# Tuning a minibinder against a DUF7673 protein

The surface covered by the binder was largely helical, a stretch of aromatic and aliphatic side chains bordered by polar loops. It belonged to a DUF7673 domain-containing protein from Pseudomonadota, and the binder was a 64-residue miniprotein.

Target sequence: MNVVQIPRRAGTSGINDGQRAALERLITIAKGGSGQCERVADFLLAWWNGADCGRFDLTSLWGLEPHIAGDIVTVFGLISQLCSYPDRLGYEADFKDIIRVWRPHLAG

Starting binder: MSRERRRLRREVRAFKRRLRRRIRRLPEDSPVFYFYELFLRMPDDDLVRLAERLPEFRRFFLAV

Folding the sequences together gives this model.
Amino acid sequence: MNVVQIPRRAGTSGINDGQRAALERLITIAKGGSGQCERVADFLLAWWNGADCGRFDLTSLWGLEPHIAGDIVTVFGLISQLCSYPDRLGYEADFKDIIRVWRPHLAG
Amino acid sequence: MSRERRRLRREVRAFKRRLRRRIRRLPEDSPVFYFYELFLRMPDDDLVRLAERLPEFRRFFLAV
């Protein structure tokens, strides 16, 4: 930031730094191998392509660590704000990596 | 049921009313349509339990 004192209004018409950080943490988690990682991947891939990649069960939030569930909620806000898919935000390669882990039959 | 839980229940109902209004204005292929439908299909008490455990979720409700 300048450290820790970035102005509150410095947010862009796109996404703010907190939203970006939350999304990037979730992407990292989704590439892991645990059941919690799979639930995060379910969320992200439902945003990417729910028709082909499957649905997210919202009750999954009950079983996630609070910080992870909170990041999912932050990304809900970002999705609501932008109405855009992850490739328009520059994350296509990351989401293809998640597909390779959790939906390998769709990789390609 | 505690006073806080009754307040959360009112907040959840208000949140769902706002979502119903937003959905009427969404293109059917909107990325957000699917997620709003998930919230609306979830029982109110389940959303209350989420809001009790996740302050970020309650703040999201109030911001919509």

Nothing here was measured: both the structures and the changes in binding were computed. Every edit was made in the binder, and each mutant was built on and compared with the baseline, the best design up to that point.

## Glutamine in place of Tyr34, tyrosine in place of Phe35

This mutant was a poorer predicted binder, with no dependable placement on the target. In the binder's second helix, Tyr34 had touched the target's Ala46 and Arg55 and hydrogen-bonded to its Phe56 backbone. Phe35 had nestled among the target's Phe43, Ala46, Trp47, Phe76 and Ile79. A hydroxyl may have suited that oily pocket badly, though the edits could not be separated.

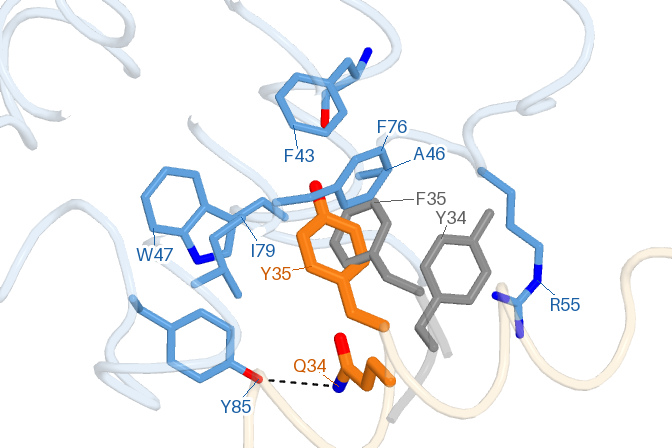
Gln34 and Tyr35 near the target's Ala46, Trp47, Arg55 and Phe76, with old side chains gray, new ones orange and target residues blue. Throughout, dashed lines are the polar contacts of just the one model drawn; the text follows the consensus of the predictions, so the two can differ.

## Arginine in place of Leu47, leucine in place of Phe57, tryptophan in place of Phe60

The mutant underperformed in silico, and its position was uncertain. Leu47, in the third helix, had made no lasting contact. In the fourth, both phenylalanines had rested on the target's Val73, and Phe60 also met its Phe76 and Gly77. Tryptophan may have been too bulky there, but any of the edits could have contributed.

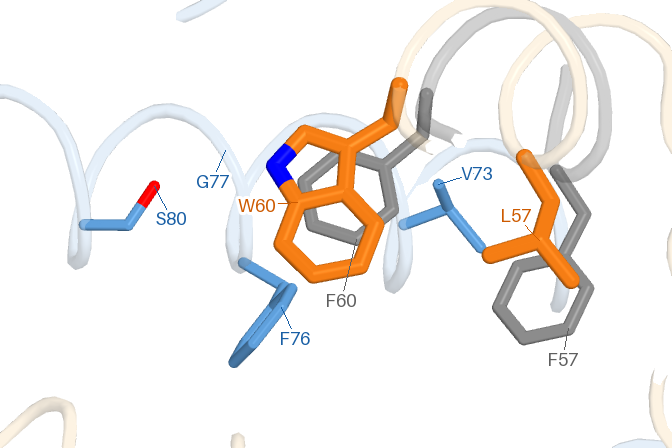
Leu57 and Trp60 beside the target's Val73, Phe76 and Gly77.

## Phenylalanine in place of Leu38

The modelled interface deteriorated. Leu38, in the second helix, had leaned on the target's Leu58, and the mutant found no reliable fit. Both side chains were hydrophobic, so the ring's size or shape was the likely difficulty.

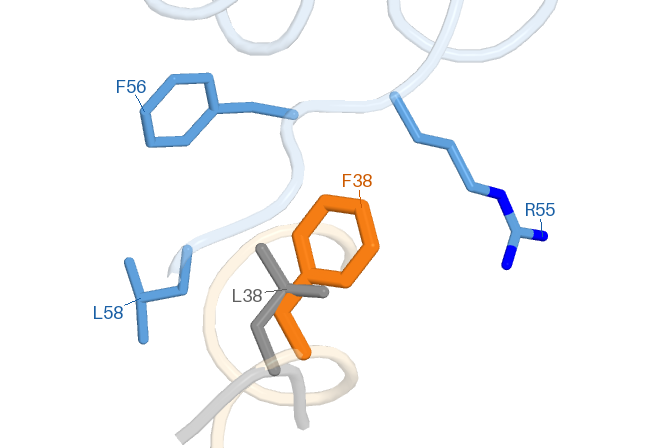
Phe38 near the target's Arg55, Phe56 and Leu58.

## Tyrosine in place of Asp46, serine in place of Phe60

The pair made a poorer predicted binder, without a trustworthy arrangement. Asp46, in the third helix, had lain against the target's Trp62. Serine was much too small to cover the surface under Phe60, a plausible but unisolated cause.

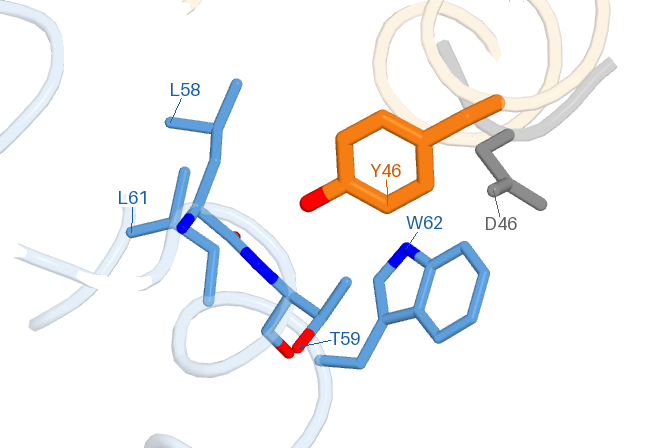
Tyr46 near the target's Leu58, Thr59 and Trp62.

## Leucine in place of Pro31

Predicted binding was essentially unchanged. In the loop before the second helix, proline had met the target's Cys83, Ser84 and Tyr85, whereas leucine reached its Ala46, Trp47 and Ile79. The binder's Asp29 and Tyr36 lost their hydrogen bonds, perhaps offsetting the new hydrophobic contact. Proline stayed.

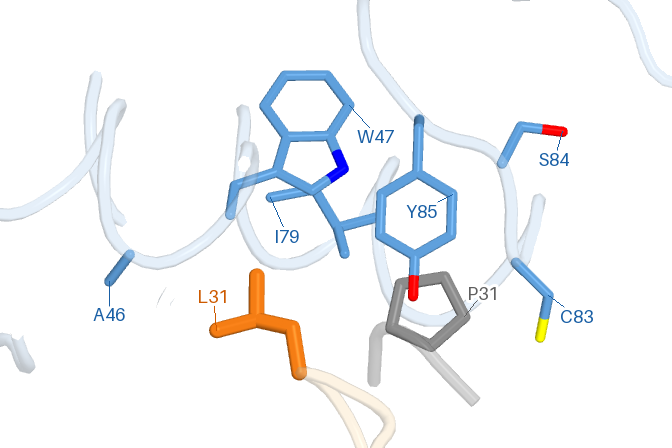
Leu31 among the target's Trp47, Ile79, Cys83 and Tyr85.

## Phenylalanine in place of Leu50, histidine in place of Phe60

This combination underperformed in silico and could not be placed with confidence. Leu50, in the third helix, had touched the target's Leu61 and Trp62. Either the larger side chain there or the more polar ring at 60 could have been responsible.

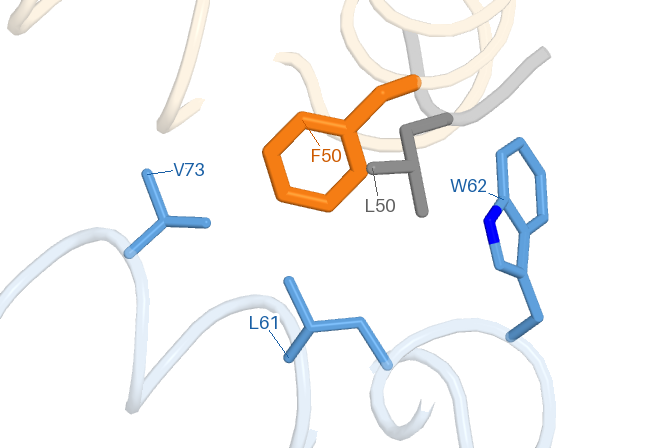
Phe50 beside the target's Leu61, Trp62 and Val73.

## Valine in place of Met42

The modelled interface held about level. In the loop after the second helix, valine touched the target's Leu58 as methionine had, and the binder's Leu50 now reached it too. A long side chain seemed unnecessary, but the edit was not kept.

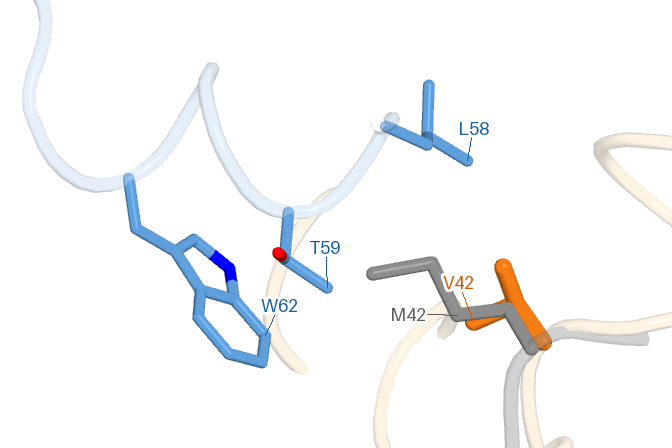
Valine at 42 near the target's Leu58, Thr59 and Trp62.

## Methionine in place of Phe35, threonine in place of Met42, glycine in place of Ala51

This mutant was a better predicted binder, and all three edits entered the baseline. Met35 kept the target's Phe76 and Ile79, added Ser80, and left Phe43, Ala46 and Trp47. Thr42 still met the target's Leu58, while position 51, in the third helix, stayed off the interface.

Elsewhere, the binder's Leu38 gained the target's Phe56 and Phe76, and Leu50 gained Leu58, although Tyr34 parted from Arg55 and Tyr36 from Ser80. Slimmer side chains may have let the helices settle differently, but no single edit could be credited.

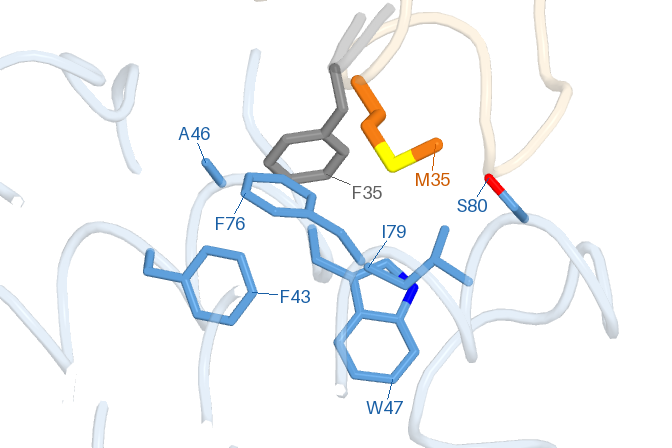
Met35 near the target's Trp47, Phe76, Ile79 and Ser80.

## Serine in place of Pro31, glutamine in place of Arg49, isoleucine in place of Leu54

The modelled interface deteriorated, even though Ser31 hydrogen-bonded to the target's Trp47 backbone and to Tyr85. Gln49, in the third helix, only grazed the target's Trp62, where arginine had lain, and Ile54, in the following loop, scarcely reached its Ala69. The recent contacts of the binder's Leu38 with Phe76 and Leu50 with Leu58 also vanished. Lost packing apparently outweighed the new bonds.

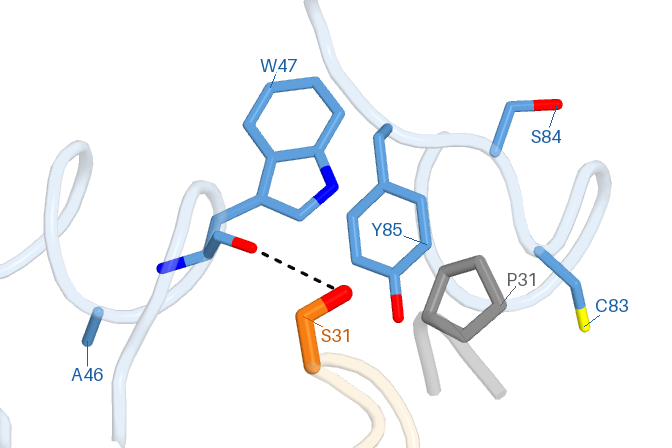
Ser31 beside the target's Trp47, Cys83 and Tyr85.

## Phenylalanine in place of Leu50

On its own, this edit outperformed the baseline in silico and was carried forward. The ring met the same target residues as leucine, Leu58, Leu61 and Trp62, and probably filled the space between them more fully. The binder's Glu37 also formed a salt bridge with the target's Arg55. That cast suspicion on His60 in the earlier pairing, although the baseline had since changed.

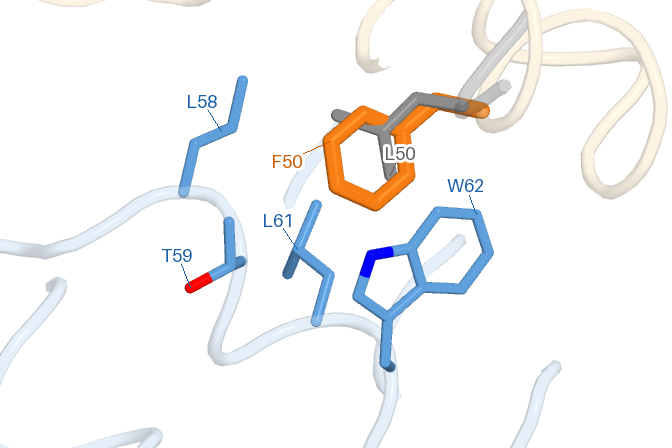
Phe50 against the target's Leu58, Leu61 and Trp62.

## Leucine in place of Pro31, leucine in place of Phe50, arginine in place of Leu62

The result was a far poorer predicted binder, with no credible placement. It reversed the preceding gain and altered a loop that had tolerated leucine before. The binder's Leu62, in the fourth helix, had no steady target contact, so any harm from arginine may have come through the binder's own fold. The contacts left the size of the loss unexplained.

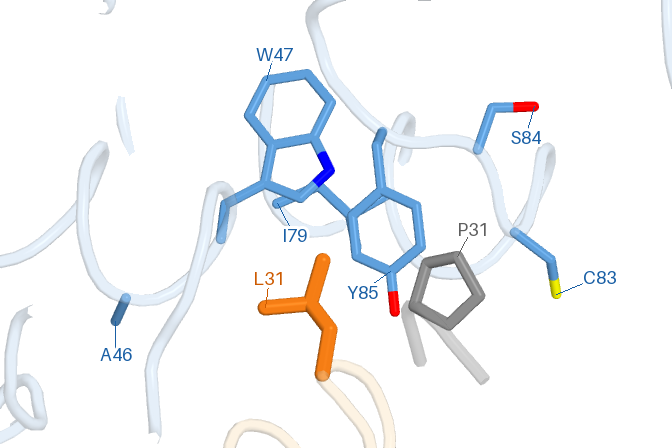
Leu31 near the target's Trp47, Ile79 and Tyr85.

## Histidine in place of Phe50, aspartate in place of Phe60

The modelled interface deteriorated sharply, leaving no convincing pose. Both phenylalanines had covered nonpolar target surface, around Leu61 and Phe76 respectively. Burying polar or charged groups there would probably have cost them their water without supplying good partners.

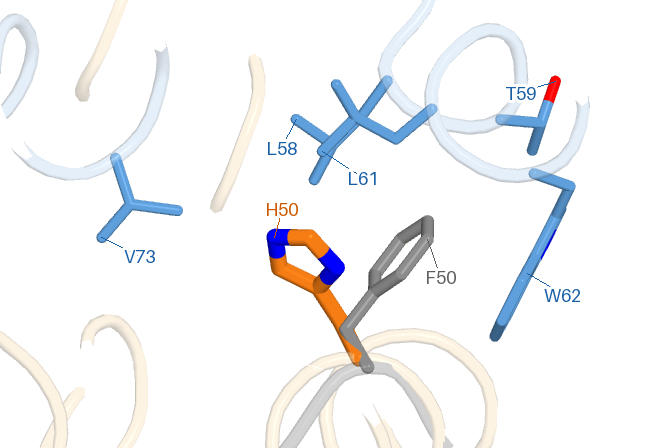
His50, laid onto the earlier design's pose, near the target's Leu58, Leu61 and Trp62.

## Glutamate in place of Tyr34, leucine in place of Phe57

This mutant outperformed the baseline in silico by a wide margin, and both edits were kept. Tyr34 had by then rested on the target's Ala46 and Trp47; glutamate merely brushed Ala46 and Arg55. Leu57 retained the target's Val73 and Phe76 but released Leu61. The binder's Phe50 gained the target's Thr59, while Phe60 left Val73 and the Glu37 salt bridge disappeared.

The contacts did not readily explain so large a gain. Removing bulky rings may have eased the fit, but neither edit was tested alone.

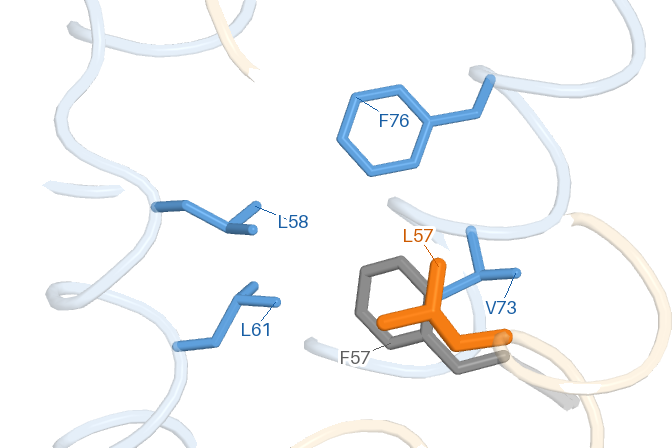
Leu57 near the target's Leu61, Val73 and Phe76.

## Tyrosine in place of Phe50

One added hydroxyl made a much poorer predicted binder. Tyrosine hydrogen-bonded to the target's Thr59 backbone and still touched Leu58 and Trp62, but lost Leu61, while the binder's Leu57 slipped off the target's Phe76. Accommodating the hydroxyl probably drew the ring out of its hydrophobic seat.

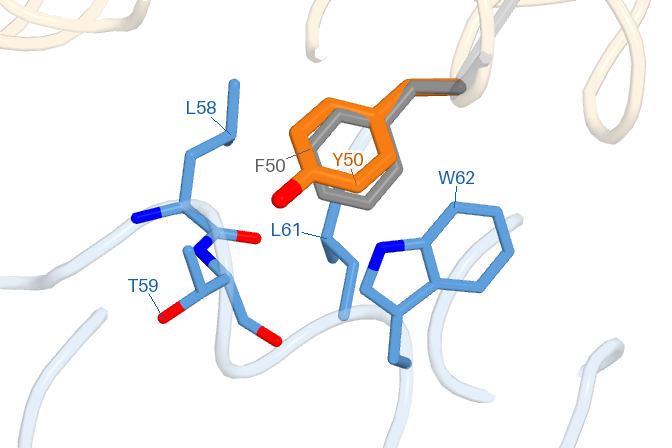
Tyr50 among the target's Leu58, Thr59, Leu61 and Trp62.

## Aspartate in place of Ala63

In silico, the mutant roughly matched the baseline, which stood. Neither side chain made lasting target contact from this spot near the end of the fourth helix, so the charge presumably faced solvent.

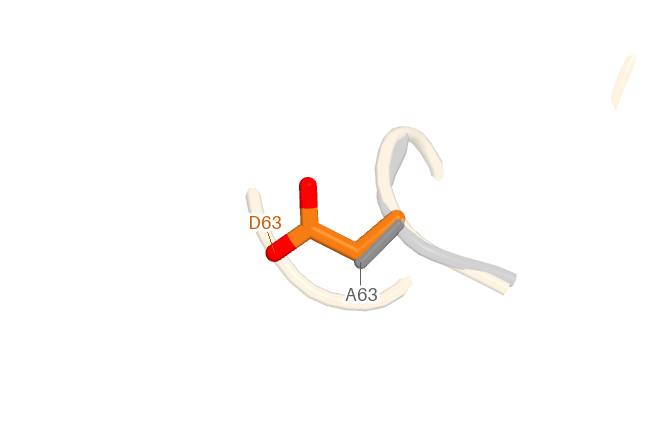
Asp63, with no target residue close enough to be drawn.

## Valine in place of Leu57, aspartate in place of Ala63

Here the modelled interface deteriorated severely. Since Asp63 alone had been neutral, valine was the likely cause. It kept the target's Val73 but fell short of Phe76, and the binder's Leu54 lost the target's Ala69. Valine's shorter reach and weaker preference for helices could both have mattered.

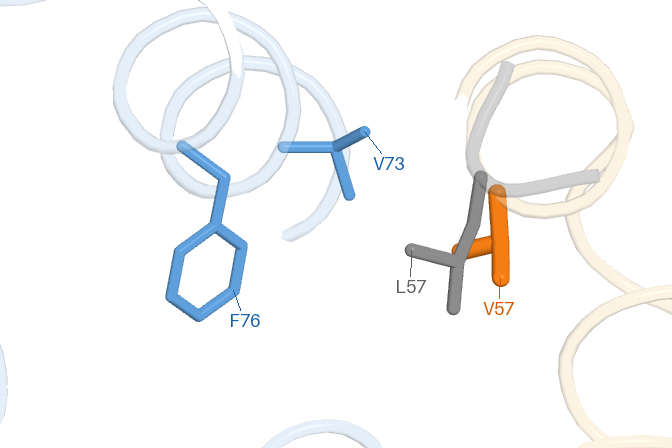
Val57 beside the target's Val73 and Phe76.

## Alanine in place of Leu38, leucine in place of Phe50

This mutant was neither a better nor a poorer predicted binder, and was not adopted. Ala38 kept the target's Leu58 but gave up Phe56, Asp57 and Phe76; Leu50 held only Leu61 and Trp62. New contacts may have compensated, as the binder's Glu34, Asp46 and Leu54 reached the target's Gly50, Thr59 and Leu61, respectively.

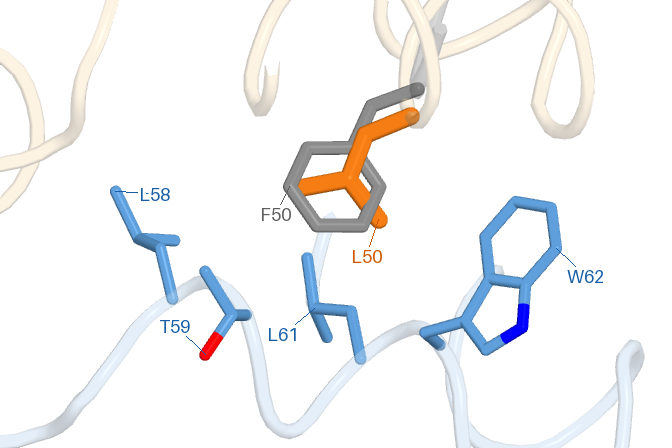
Leu50 near the target's Leu58, Leu61 and Trp62.

## Tyrosine in place of Ala63

The modelled interface was about as good as before, and alanine stayed. Even this large ring found no steady partner on the target. The binder's Leu57 lost the target's Phe76 here too, suggesting that this contact alone did not explain the earlier steep declines.

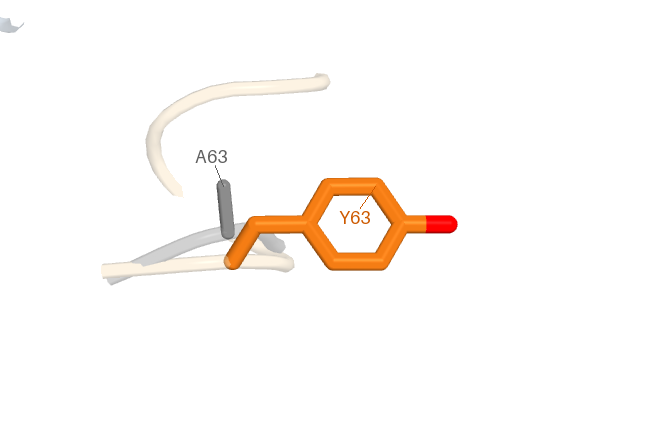
Tyr63, with no target residue near enough to appear.

## What the target asked of a binder

The best design came from the mutant that introduced Glu34 and Leu57, and also carried Met35, Thr42, Phe50 and Gly51. It was a far better predicted binder than the start, with a confidently modelled interface.

Final binder: MSRERRRLRREVRAFKRRLRRRIRRLPEDSPVFEMYELFLRTPDDDLVRFGERLPELRRFFLAV

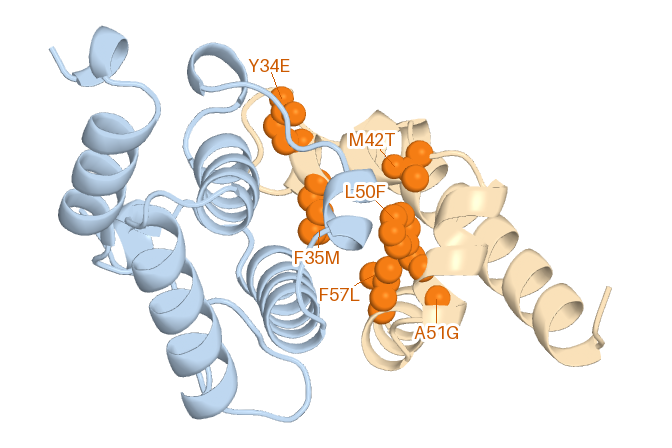
The final complex, with the target pale blue, the binder pale orange and side chains that differ from the start as orange spheres.

The predictions favored well-fitted hydrophobic side chains across the target's Leu58, Leu61, Trp62, Val73, Phe76 and Ile79. On the binder, that meant phenylalanine at 50, though leucine sufficed alongside Ala38, and leucine at 57. Phe60 was best left alone, since every mutant that changed it underperformed, always in company with other edits. Met35, Leu38 and the untested Phe39 gathered around the target's Phe76, while Pro31, Arg49 and Leu54 held the margins. Position 42 accepted smaller side chains, and 63 tolerated charge or bulk.

The predictions disfavored a ring at 38, valine at 57 and polar groups at 50, and new hydrogen bonds did not appear to repay lost hydrophobic packing.